The target is the ABC transporter Uup C-terminal domain-containing protein from unclassified Anaerolineae.

Target sequence: MQSEAKAERRKIAKLQEIENAIAALEADLANLGAQLESPFVNPKEVAVLGKEYERVQREMDEKLREWEGLQG

Starting binder: MEEGVRILEDALREMVEQAATEEDKEFLRSLLRQVKEASERGDPEELLEIIASAIKFAVASARTGRQKDPSVGALLEAYDLVDEEAEREA

Modelled complex:
């Protein structure tokens, strides 16, 4: 009973941690997308923001895979 | 410059294939025409503007689900190659 309750709490805490990370990364992607929509960014700025967007997207994909693995 | 243009054209052609609407396909085909014209003029600054437009489109499309996996990485590679050429000319 206590051992199973501790294991369940650790799993819930881990899932919450991953879900919080996903939410933060989603906010980052939204912010980068909004900056890229600005008519005031020059091509060099677009490339910098695009590289950051790709990096954040890769991190998001990894977190989603982690999340899916724990759901099993 | 020629490799950057080839990568850019390949990425744009793939995005046309993935585009969900004819409106998006026509926008991307317009960018492809602009790439050919800018390449013929040998104008890397114009190419950088076109690549920037493509990156903006790719990100917006991914965010709204209009393309499932646009090639932002390929566009960035094309940008770096063309930017190297622009810097050599400056």
């Amino acid at each position: 009973m206590q051992s199973e309750a501790k294991a369940e709490r650790r799993k819930i805490a881990k899932l919450q941690e991953i879900e919080n990370a996903i939410a933060a990364l989603e906010a980052d992607l939204a912010n980068l997308g909004a900056q890229l929509e600005s008519p005031f960014v020059n091509p060099k700025e677009v490339a910098v923001l695009g590289k950051e967007y790709e990096r954040v997207q890769r991190e998001m994909d990894e977190k989603l895979r982690e999340w899916e693995g724990l759901q099993g | 410059m020629e490799e950057g243009v080839r990568i850019l054209e390949d990425a744009l052609r793939e995005m046309v294939e993935q585009a969900a609407t004819e409106e998006d396909k026509e926008f991307l085909r317009s960018l492809l025409r602009q790439v050919k014209e800018a390449s013929e003029r040998g104008d890397p600054e114009e190419l950088l503007e076109i690549i920037a437009s493509a990156i903006k489109f790719a990100v917006a499309s991914a965010r709204t689900g209009r393309q499932k996996d646009p090639s932002v990485g390929a566009l960035l590679e094309a940008y770096d190659l063309v930017d190297e050429e622009a810097e050599r000319e400056a």

All structures and outcomes described here are predicted by computation, and none has been measured.

## Mutant 1: E49A and S71Y

The binder's Glu49, in helix 3, rests against the target's Pro43, while its loop residue Ser71 makes no lasting contact. E49A with S71Y is expected to leave binding about as is. Ala49 only grazes Pro43, Tyr71 finds no partner, and the binder's Leu76 loses touch with the target's Glu54. These contacts seem to matter little, and the starting design remains the incumbent.

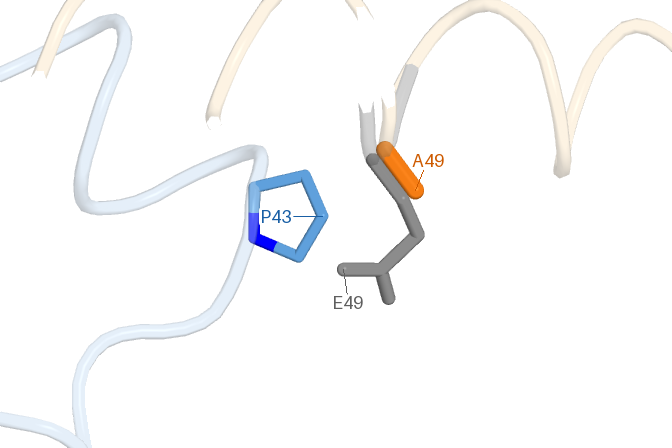
E49A beside the target's Pro43, with the old side chain gray, the new one orange and target residues blue. Dashes in these pictures mark polar contacts in a single prediction; the description keeps to bonds found in a majority of the models.

## Mutant 2: Y79F and E85V

In binder helix 4, Tyr79 lies against the target's Pro43 and Ala47 and hydrogen-bonds to the backbone of its Lys44. Glu85 has no regular partner. If Y79F and E85V are applied, predicted binding goes up, and this mutant becomes the incumbent.

Phe79 gives up the hydrogen bond but contacts all of Pro43, Lys44 and Ala47, while Val85 stays off the target. The binder's Asp83 and Glu87 gain salt bridges to Lys44, although its Gly73 loses a backbone hydrogen bond to the target's Glu54. Removing the hydroxyl may let Lys44 settle between the ring and the acids, but neither mutation is tested alone.

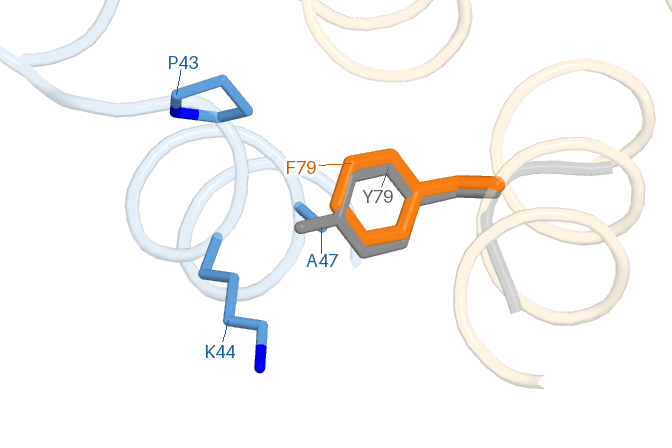
Y79F with the target's Pro43, Lys44 and Ala47.

## Mutant 3: V59F and R63Q

In binder helix 3, Val59 sits against the target's Leu36 and Tyr53. Arg63 lies along the target's Gly33 and Tyr53 and forms a salt bridge with its Glu37. I'd call V59F with R63Q a predicted loser for binding. Phe59 adds contact with the target's Gly50, but Gln63 merely brushes the arginine's partners. The lost charge and reach may be responsible, or the ring may be too bulky. The incumbent stays.

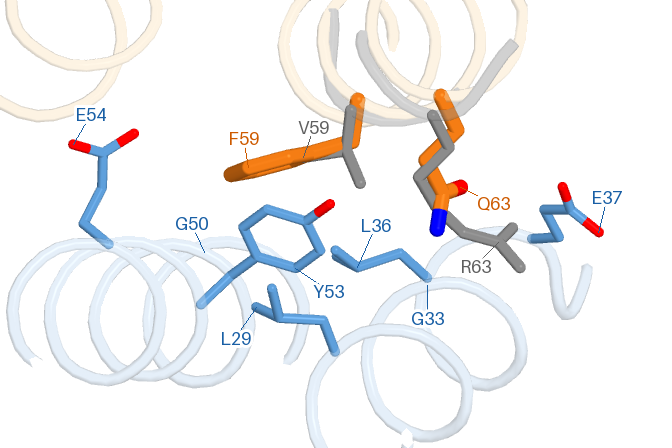
V59F and R63Q among the target's Gly33, Leu36, Glu37, Gly50 and Tyr53.

## Mutant 4: V59S and L76N

The binder's Val59 touches the target's Leu36 and Tyr53, and its Leu76, in helix 4, covers the target's Ala47, Gly50 and Lys51. The predicted effect of V59S with L76N is strongly unfavorable, and both are discarded.

Ser59 loses Leu36, and the binder's Arg63 comes away from Tyr53. Asn76 loses Ala47 but hydrogen-bonds to the target's Glu54 and the Gly50 backbone. Burying polar groups costs them their bonds to water, and the new bonds probably fail to repay that cost and the lost hydrophobic contact.

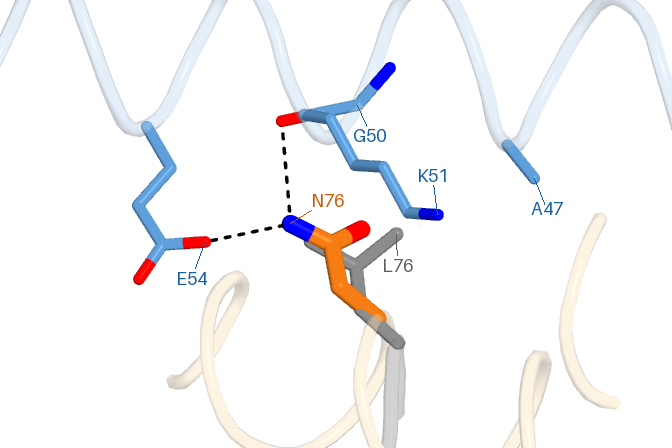
L76N with the target's Ala47, Gly50, Lys51 and Glu54.

## Mutant 5: E49L and R63K

The binder's Glu49 meets the target's Pro43, and its Arg63 spans the target's Gly33, Glu37 and Tyr53. If E49L and R63K were made, binding would probably be compromised, so the incumbent holds. Leu49 still touches Pro43, and the binder's Gly73 regains its bond to the target's Glu54. Lys63 keeps the Glu37 salt bridge but leaves Gly33 and Tyr53, perhaps because it lacks arginine's broad, flat tip. Either mutation could account for the decline.

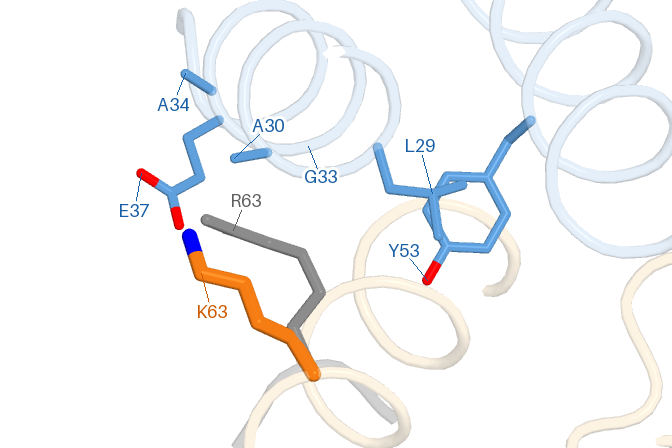
R63K near the target's Gly33, Glu37 and Tyr53.

## Mutant 6: E49F and K56A

The binder's Glu49 touches the target's Pro43. Further along helix 3, Lys56 lies over the target's Val46 and hydrogen-bonds to the backbone of its Ser38. E49F with K56A is expected to leave binding roughly unchanged, and neither is kept.

Ala56 only skims the target's Leu36. Phe49 holds Pro43 and reaches the target's Phe40, while the binder's Leu48 and Ala52 pick up Pro43 and Phe40, respectively. New hydrophobic contact may offset the lysine's loss, or both changes may be minor.

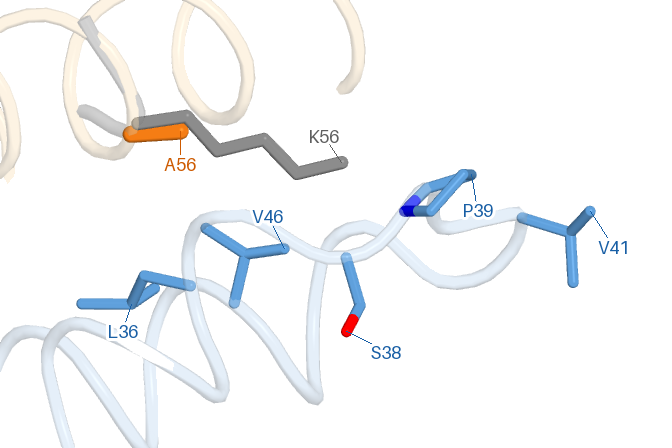
K56A near the target's Leu36, Ser38 and Val46.

## Mutant 7: A20S and F27Y

Neither the binder's Ala20, in a loop, nor its Phe27, in helix 2, engages the target. With A20S and F27Y applied, predicted binding stays flat. The added hydroxyls also lie outside the interface, which likely explains why the incumbent is undisturbed.

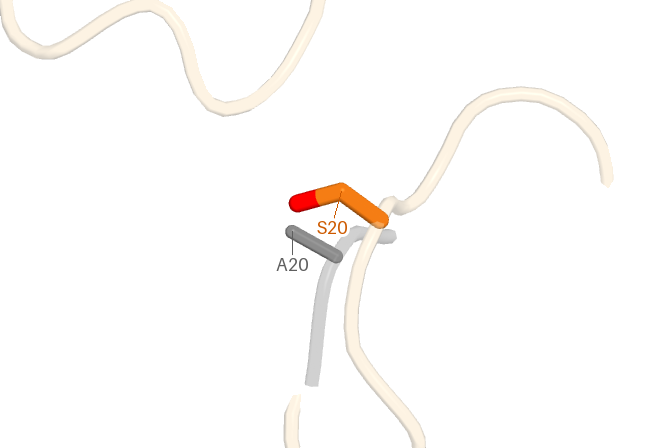
A20S, with no target residue close enough to draw.

## Mutant 8: R63Q and F79M

The binder's Arg63 contacts the target's Gly33, Glu37 and Tyr53, and its Phe79 covers the target's Pro43, Lys44 and Ala47. I'd expect R63Q with F79M to be a loser for binding, and both are dropped.

Gln63 touches Tyr53 and hydrogen-bonds to the backbone of the target's Leu29, but cannot form the salt bridge. Met79 loses Lys44, and the binder's Lys56 slips off the target's Val46. R63Q recurs from mutant 3, which casts suspicion on it, though flexible methionine may also replace a flat ring poorly.

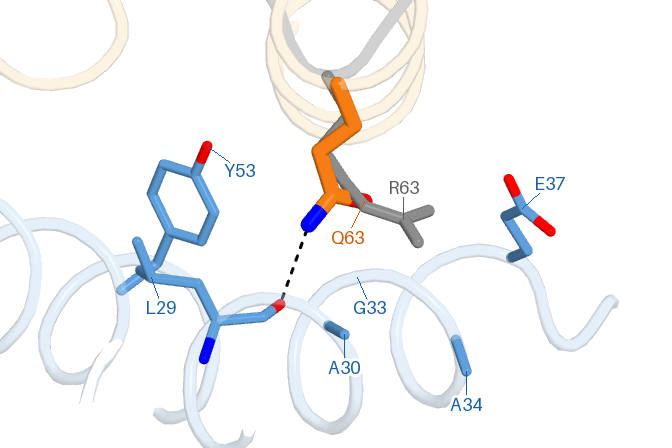
R63Q near the target's Leu29, Gly33, Glu37 and Tyr53.

## Mutant 9: E49R and K56L

The binder's Glu49 leans on the target's Pro43, and its Lys56 reaches the target's Val46 and Ser38 backbone. For E49R with K56L, the computed effect on binding is strongly unfavorable, leaving the incumbent in place.

Arg49 hardly meets Pro43. Leu56 contacts the target's Leu36 and Val46 without the hydrogen bond, and the binder's Val72 loses the target's Glu54. Since Ala56 was tolerated without that bond, a branched leucine may fit badly beside the target's loop, but the contacts do not explain so large a drop.

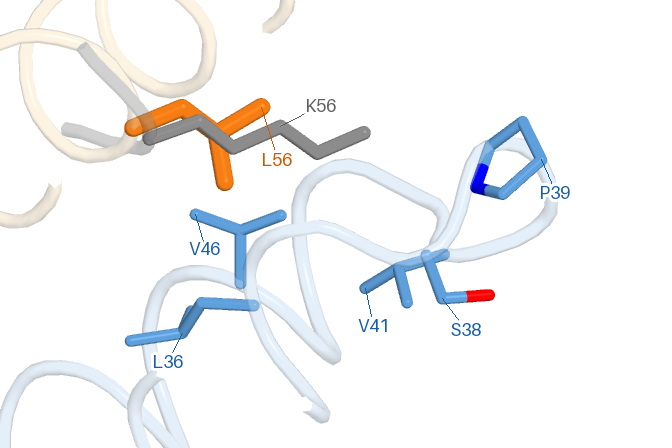
K56L with the target's Leu36, Ser38 and Val46.

## Mutant 10: R63F and E87L

The binder's Arg63 pairs with the target's Glu37 while touching its Gly33 and Tyr53, and the binder's Glu87 pairs with the target's Lys44. Were R63F and E87L made, binding would probably suffer, and they are not adopted.

Phe63 lies against the target's Leu29, Ala30 and Gly33, while Leu87 scarcely reaches Lys44. The binder's Lys56 also loses its bond to the target's Ser38. Hydrophobic contact appears to be a poor trade for these charge pairs.

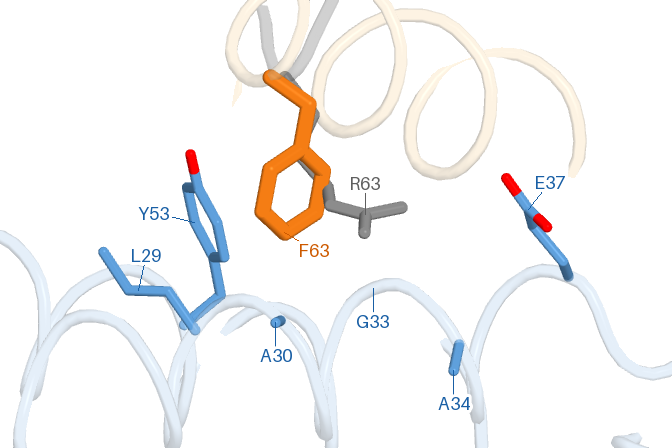
R63F with the target's Leu29, Ala30, Gly33, Glu37 and Tyr53.

## Mutant 11: R63K and G73S

The binder's Arg63 engages the target's Gly33, Glu37 and Tyr53, while its Gly73 just brushes the target's Glu54. R63K with G73S is expected to leave binding much as it is, so the incumbent stays.

Lys63 again retains only the salt bridge, Ser73 remains marginal, and the binder's Lys56 loses its bond to the target's Ser38. Positive charge may therefore be the main asset at position 63. The decline in mutant 5 could reflect E49L, unless Ser73 compensates here.

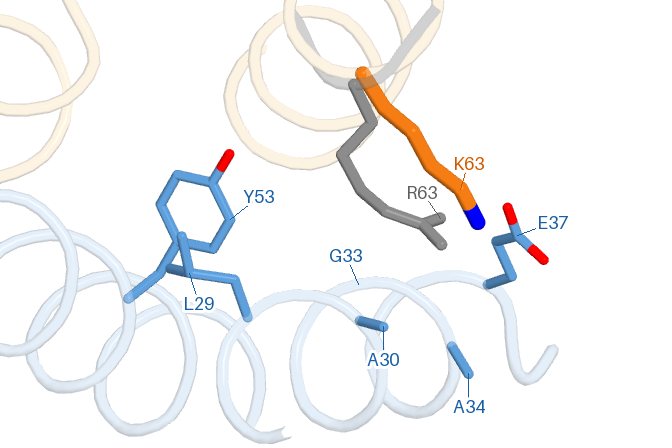
R63K beside the target's Gly33, Glu37 and Tyr53.

## Mutant 12: I55L and F79Y

The binder's Ile55, in helix 3, touches the target's Val46, and its Phe79 contacts the target's Pro43, Lys44 and Ala47. If I55L and F79Y are applied, predicted binding goes down, and the incumbent is retained.

Leu55 keeps Val46. Tyr79 restores the hydrogen bond to the Lys44 backbone, but the binder's Asp83 loses its salt bridge to that lysine. At the target's Glu54, the binder's Gly73 bond returns and its Val72 contact goes. This partial reversal of mutant 2 supports phenylalanine at 79, although I55L may contribute.

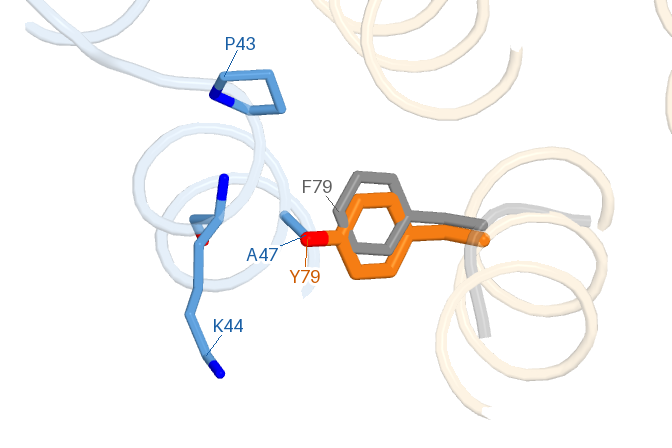
F79Y with the target's Pro43, Lys44 and Ala47.

## Mutant 13: E49R and L76G

The binder's Glu49 touches the target's Pro43, and its Leu76 covers the target's Ala47, Gly50 and Lys51. I'd call E49R with L76G neutral for predicted binding, and neither is carried forward.

Arg49 and Gly76 make only glancing contact with Pro43 and Lys51, respectively. The binder's Val72 now reaches Gly50, perhaps partly replacing the leucine. By inference, K56L is the likelier cause of the fall in mutant 9. Mutant 4 probably suffers from Ser59 or a buried Asn76 more than from the absence of Leu76.

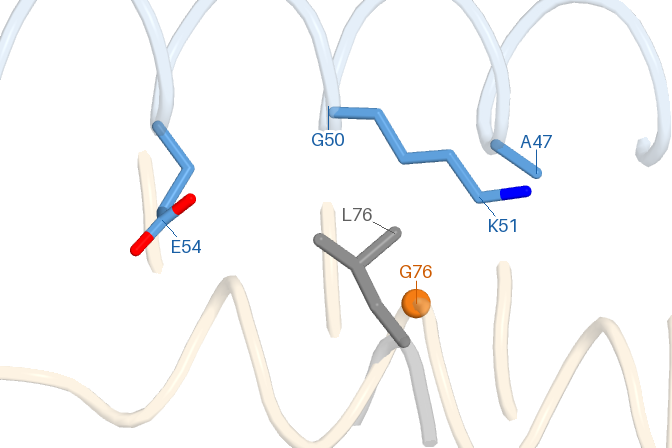
L76G near the target's Ala47, Gly50 and Lys51.

## Mutant 14: A62Q and V72L

The binder's Ala62, in helix 3, lightly touches the target's Tyr53, and its Val72, in helix 4, rests on the target's Glu54. The predicted effect of A62Q with V72L is favorable, making this mutant the incumbent.

Gln62 hydrogen-bonds to the target's Gln57, and Leu72 stays against Glu54. The longer amide reaches a partner that alanine cannot, and leucine may better cover the glutamate's carbon chain. Their separate contributions are unresolved.

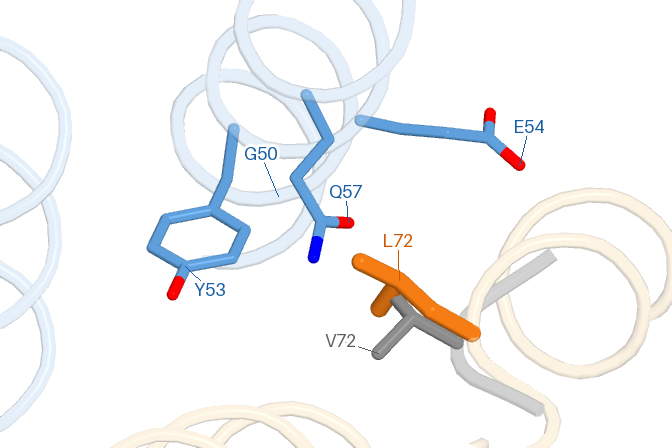
V72L with the target's Gly50, Tyr53, Glu54 and Gln57.

## Mutant 15: Q62Y and L72K

The binder's Gln62 hydrogen-bonds to the target's Gln57, and its Leu72 lies against the target's Glu54. If Q62Y and L72K were made, binding would probably be weakened, so both are set aside.

Tyr62 touches Gln57 without bonding. Lys72 leaves Glu54, contacts the target's Tyr53 and takes over the bond to Gln57, while the binder's Lys56 loses its bond to the target's Ser38. A flexible lysine seems unable to replace the amide and leucine together.

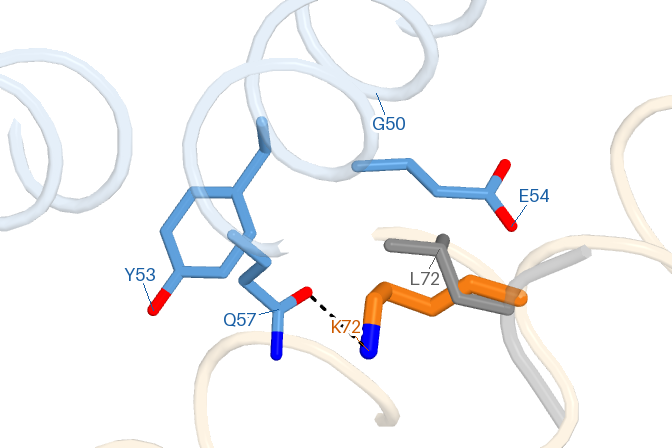
L72K with the target's Tyr53, Glu54 and Gln57.

## Mutant 16: S39A and S61A

The binder's Ser39, in helix 2, and Ser61, in helix 3, have no persistent target partners. S39A with S61A is expected to leave binding about the same. The alanines make no contact either, and their preference for helices brings no evident gain. The incumbent stands.

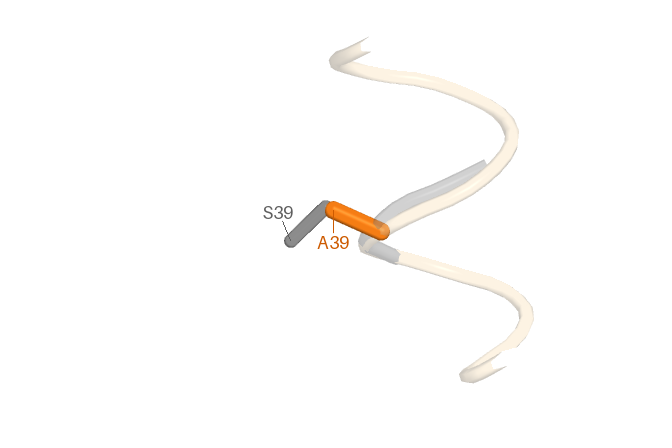
S39A, with no target residue near enough to show.

## Mutant 17: E49D and Q67M

The binder's Glu49 meets the target's Pro43, while its loop residue Gln67 is unengaged. With E49D and Q67M applied, predicted binding stays level, and neither is retained. The shorter Asp49 nearly loses Pro43, and Met67 gains no partner. Once more, this proline contact looks dispensable for position 49.

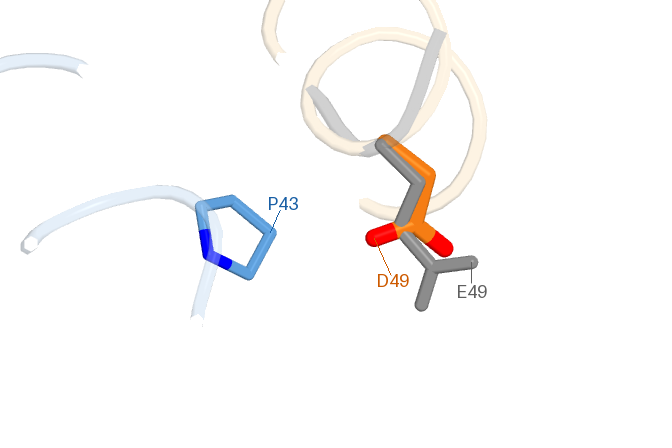
E49D beside the target's Pro43.

## Mutant 18: A60S and Q67M

The binder's Ala60, in helix 3, and Gln67 both lack a stable hold on the target. I'd expect A60S with Q67M to be neutral for binding. Ser60 and Met67 likewise stay clear of the target, presumably leaving the interface intact. The incumbent is unchanged.

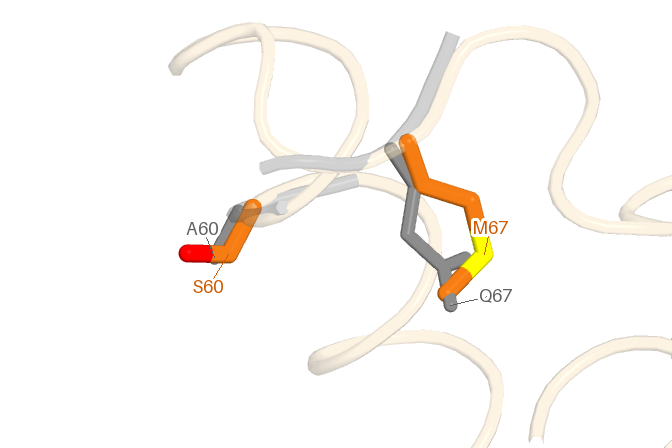
A60S and Q67M, with no target residue close enough to draw.

## Mutant 19: Q62V and L72V

The binder's Gln62 bonds to the target's Gln57, and its Leu72 contacts the target's Glu54. The computed effect of Q62V with L72V on binding is unfavorable, and both are rejected.

Val62 cannot make the side-chain hydrogen bond and only grazes the target's Tyr53 and Gln57. Val72 still touches Glu54, but the binder's Leu76 no longer does. Shortening both side chains apparently undoes the gain of mutant 14.

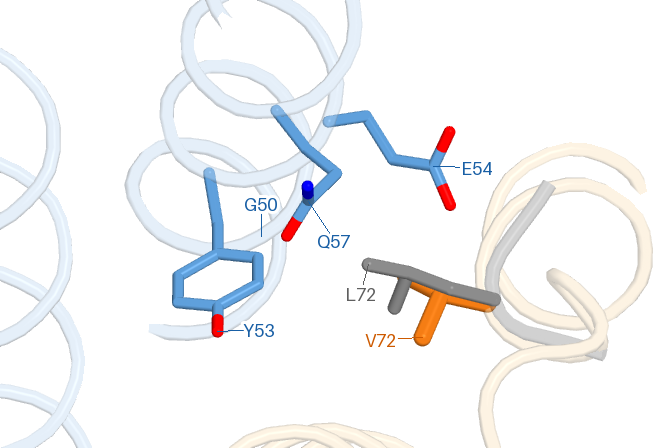
L72V with the target's Tyr53, Glu54 and Gln57.

## The final design

Mutant 14 is the best design overall. It carries A62Q, V72L, Y79F and E85V, has a confidently modelled interface, and is predicted to bind better than the start.

Final binder: MEEGVRILEDALREMVEQAATEEDKEFLRSLLRQVKEASERGDPEELLEIIASAIKFAVASQRTGRQKDPSLGALLEAFDLVDEVAEREA

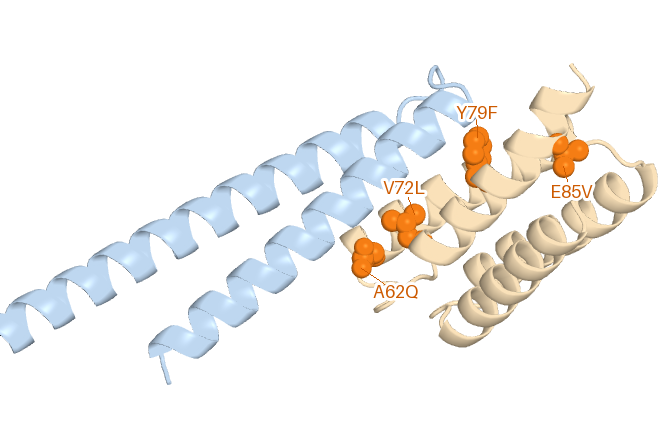
The final complex, with the target pale blue, the binder pale orange and side chains that differ from the start as orange spheres.

## What the target wants

The predictions favor a hydrophobic center, edged with polar partners, on binder helices 3 and 4. Because mutations come in pairs, preferences at single positions remain inferences.

In the center, the binder's Ala52 and Ile55 meet the target's Val46, and its compact Val59 meets Leu36 and Tyr53. Phenylalanine is favored at binder position 79, over the target's Pro43, Lys44 and Ala47. The binder's Leu76 covers the target's Ala47, Gly50 and Lys51, though glycine is tolerated there in one pairing.

At the edges, the predictions favor the binder's Gln62 bonding to the target's Gln57, together with Leu72 against the target's Glu54. Binder acids face target lysines, Asp80 at Lys51 and Asp83 and Glu87 at Lys44. Binder position 63 does best with a positive side chain, although its salt bridge to the target's Glu37 is absent from the final model.

The changes to avoid in the binder are polar residues at 59 and 76 together, leucine at 56, uncharged residues at 63, and tyrosine or methionine at 79. Position 49 accepts varied side chains, with leucine in doubt, and changes confined to positions away from the interface bring no predicted gain.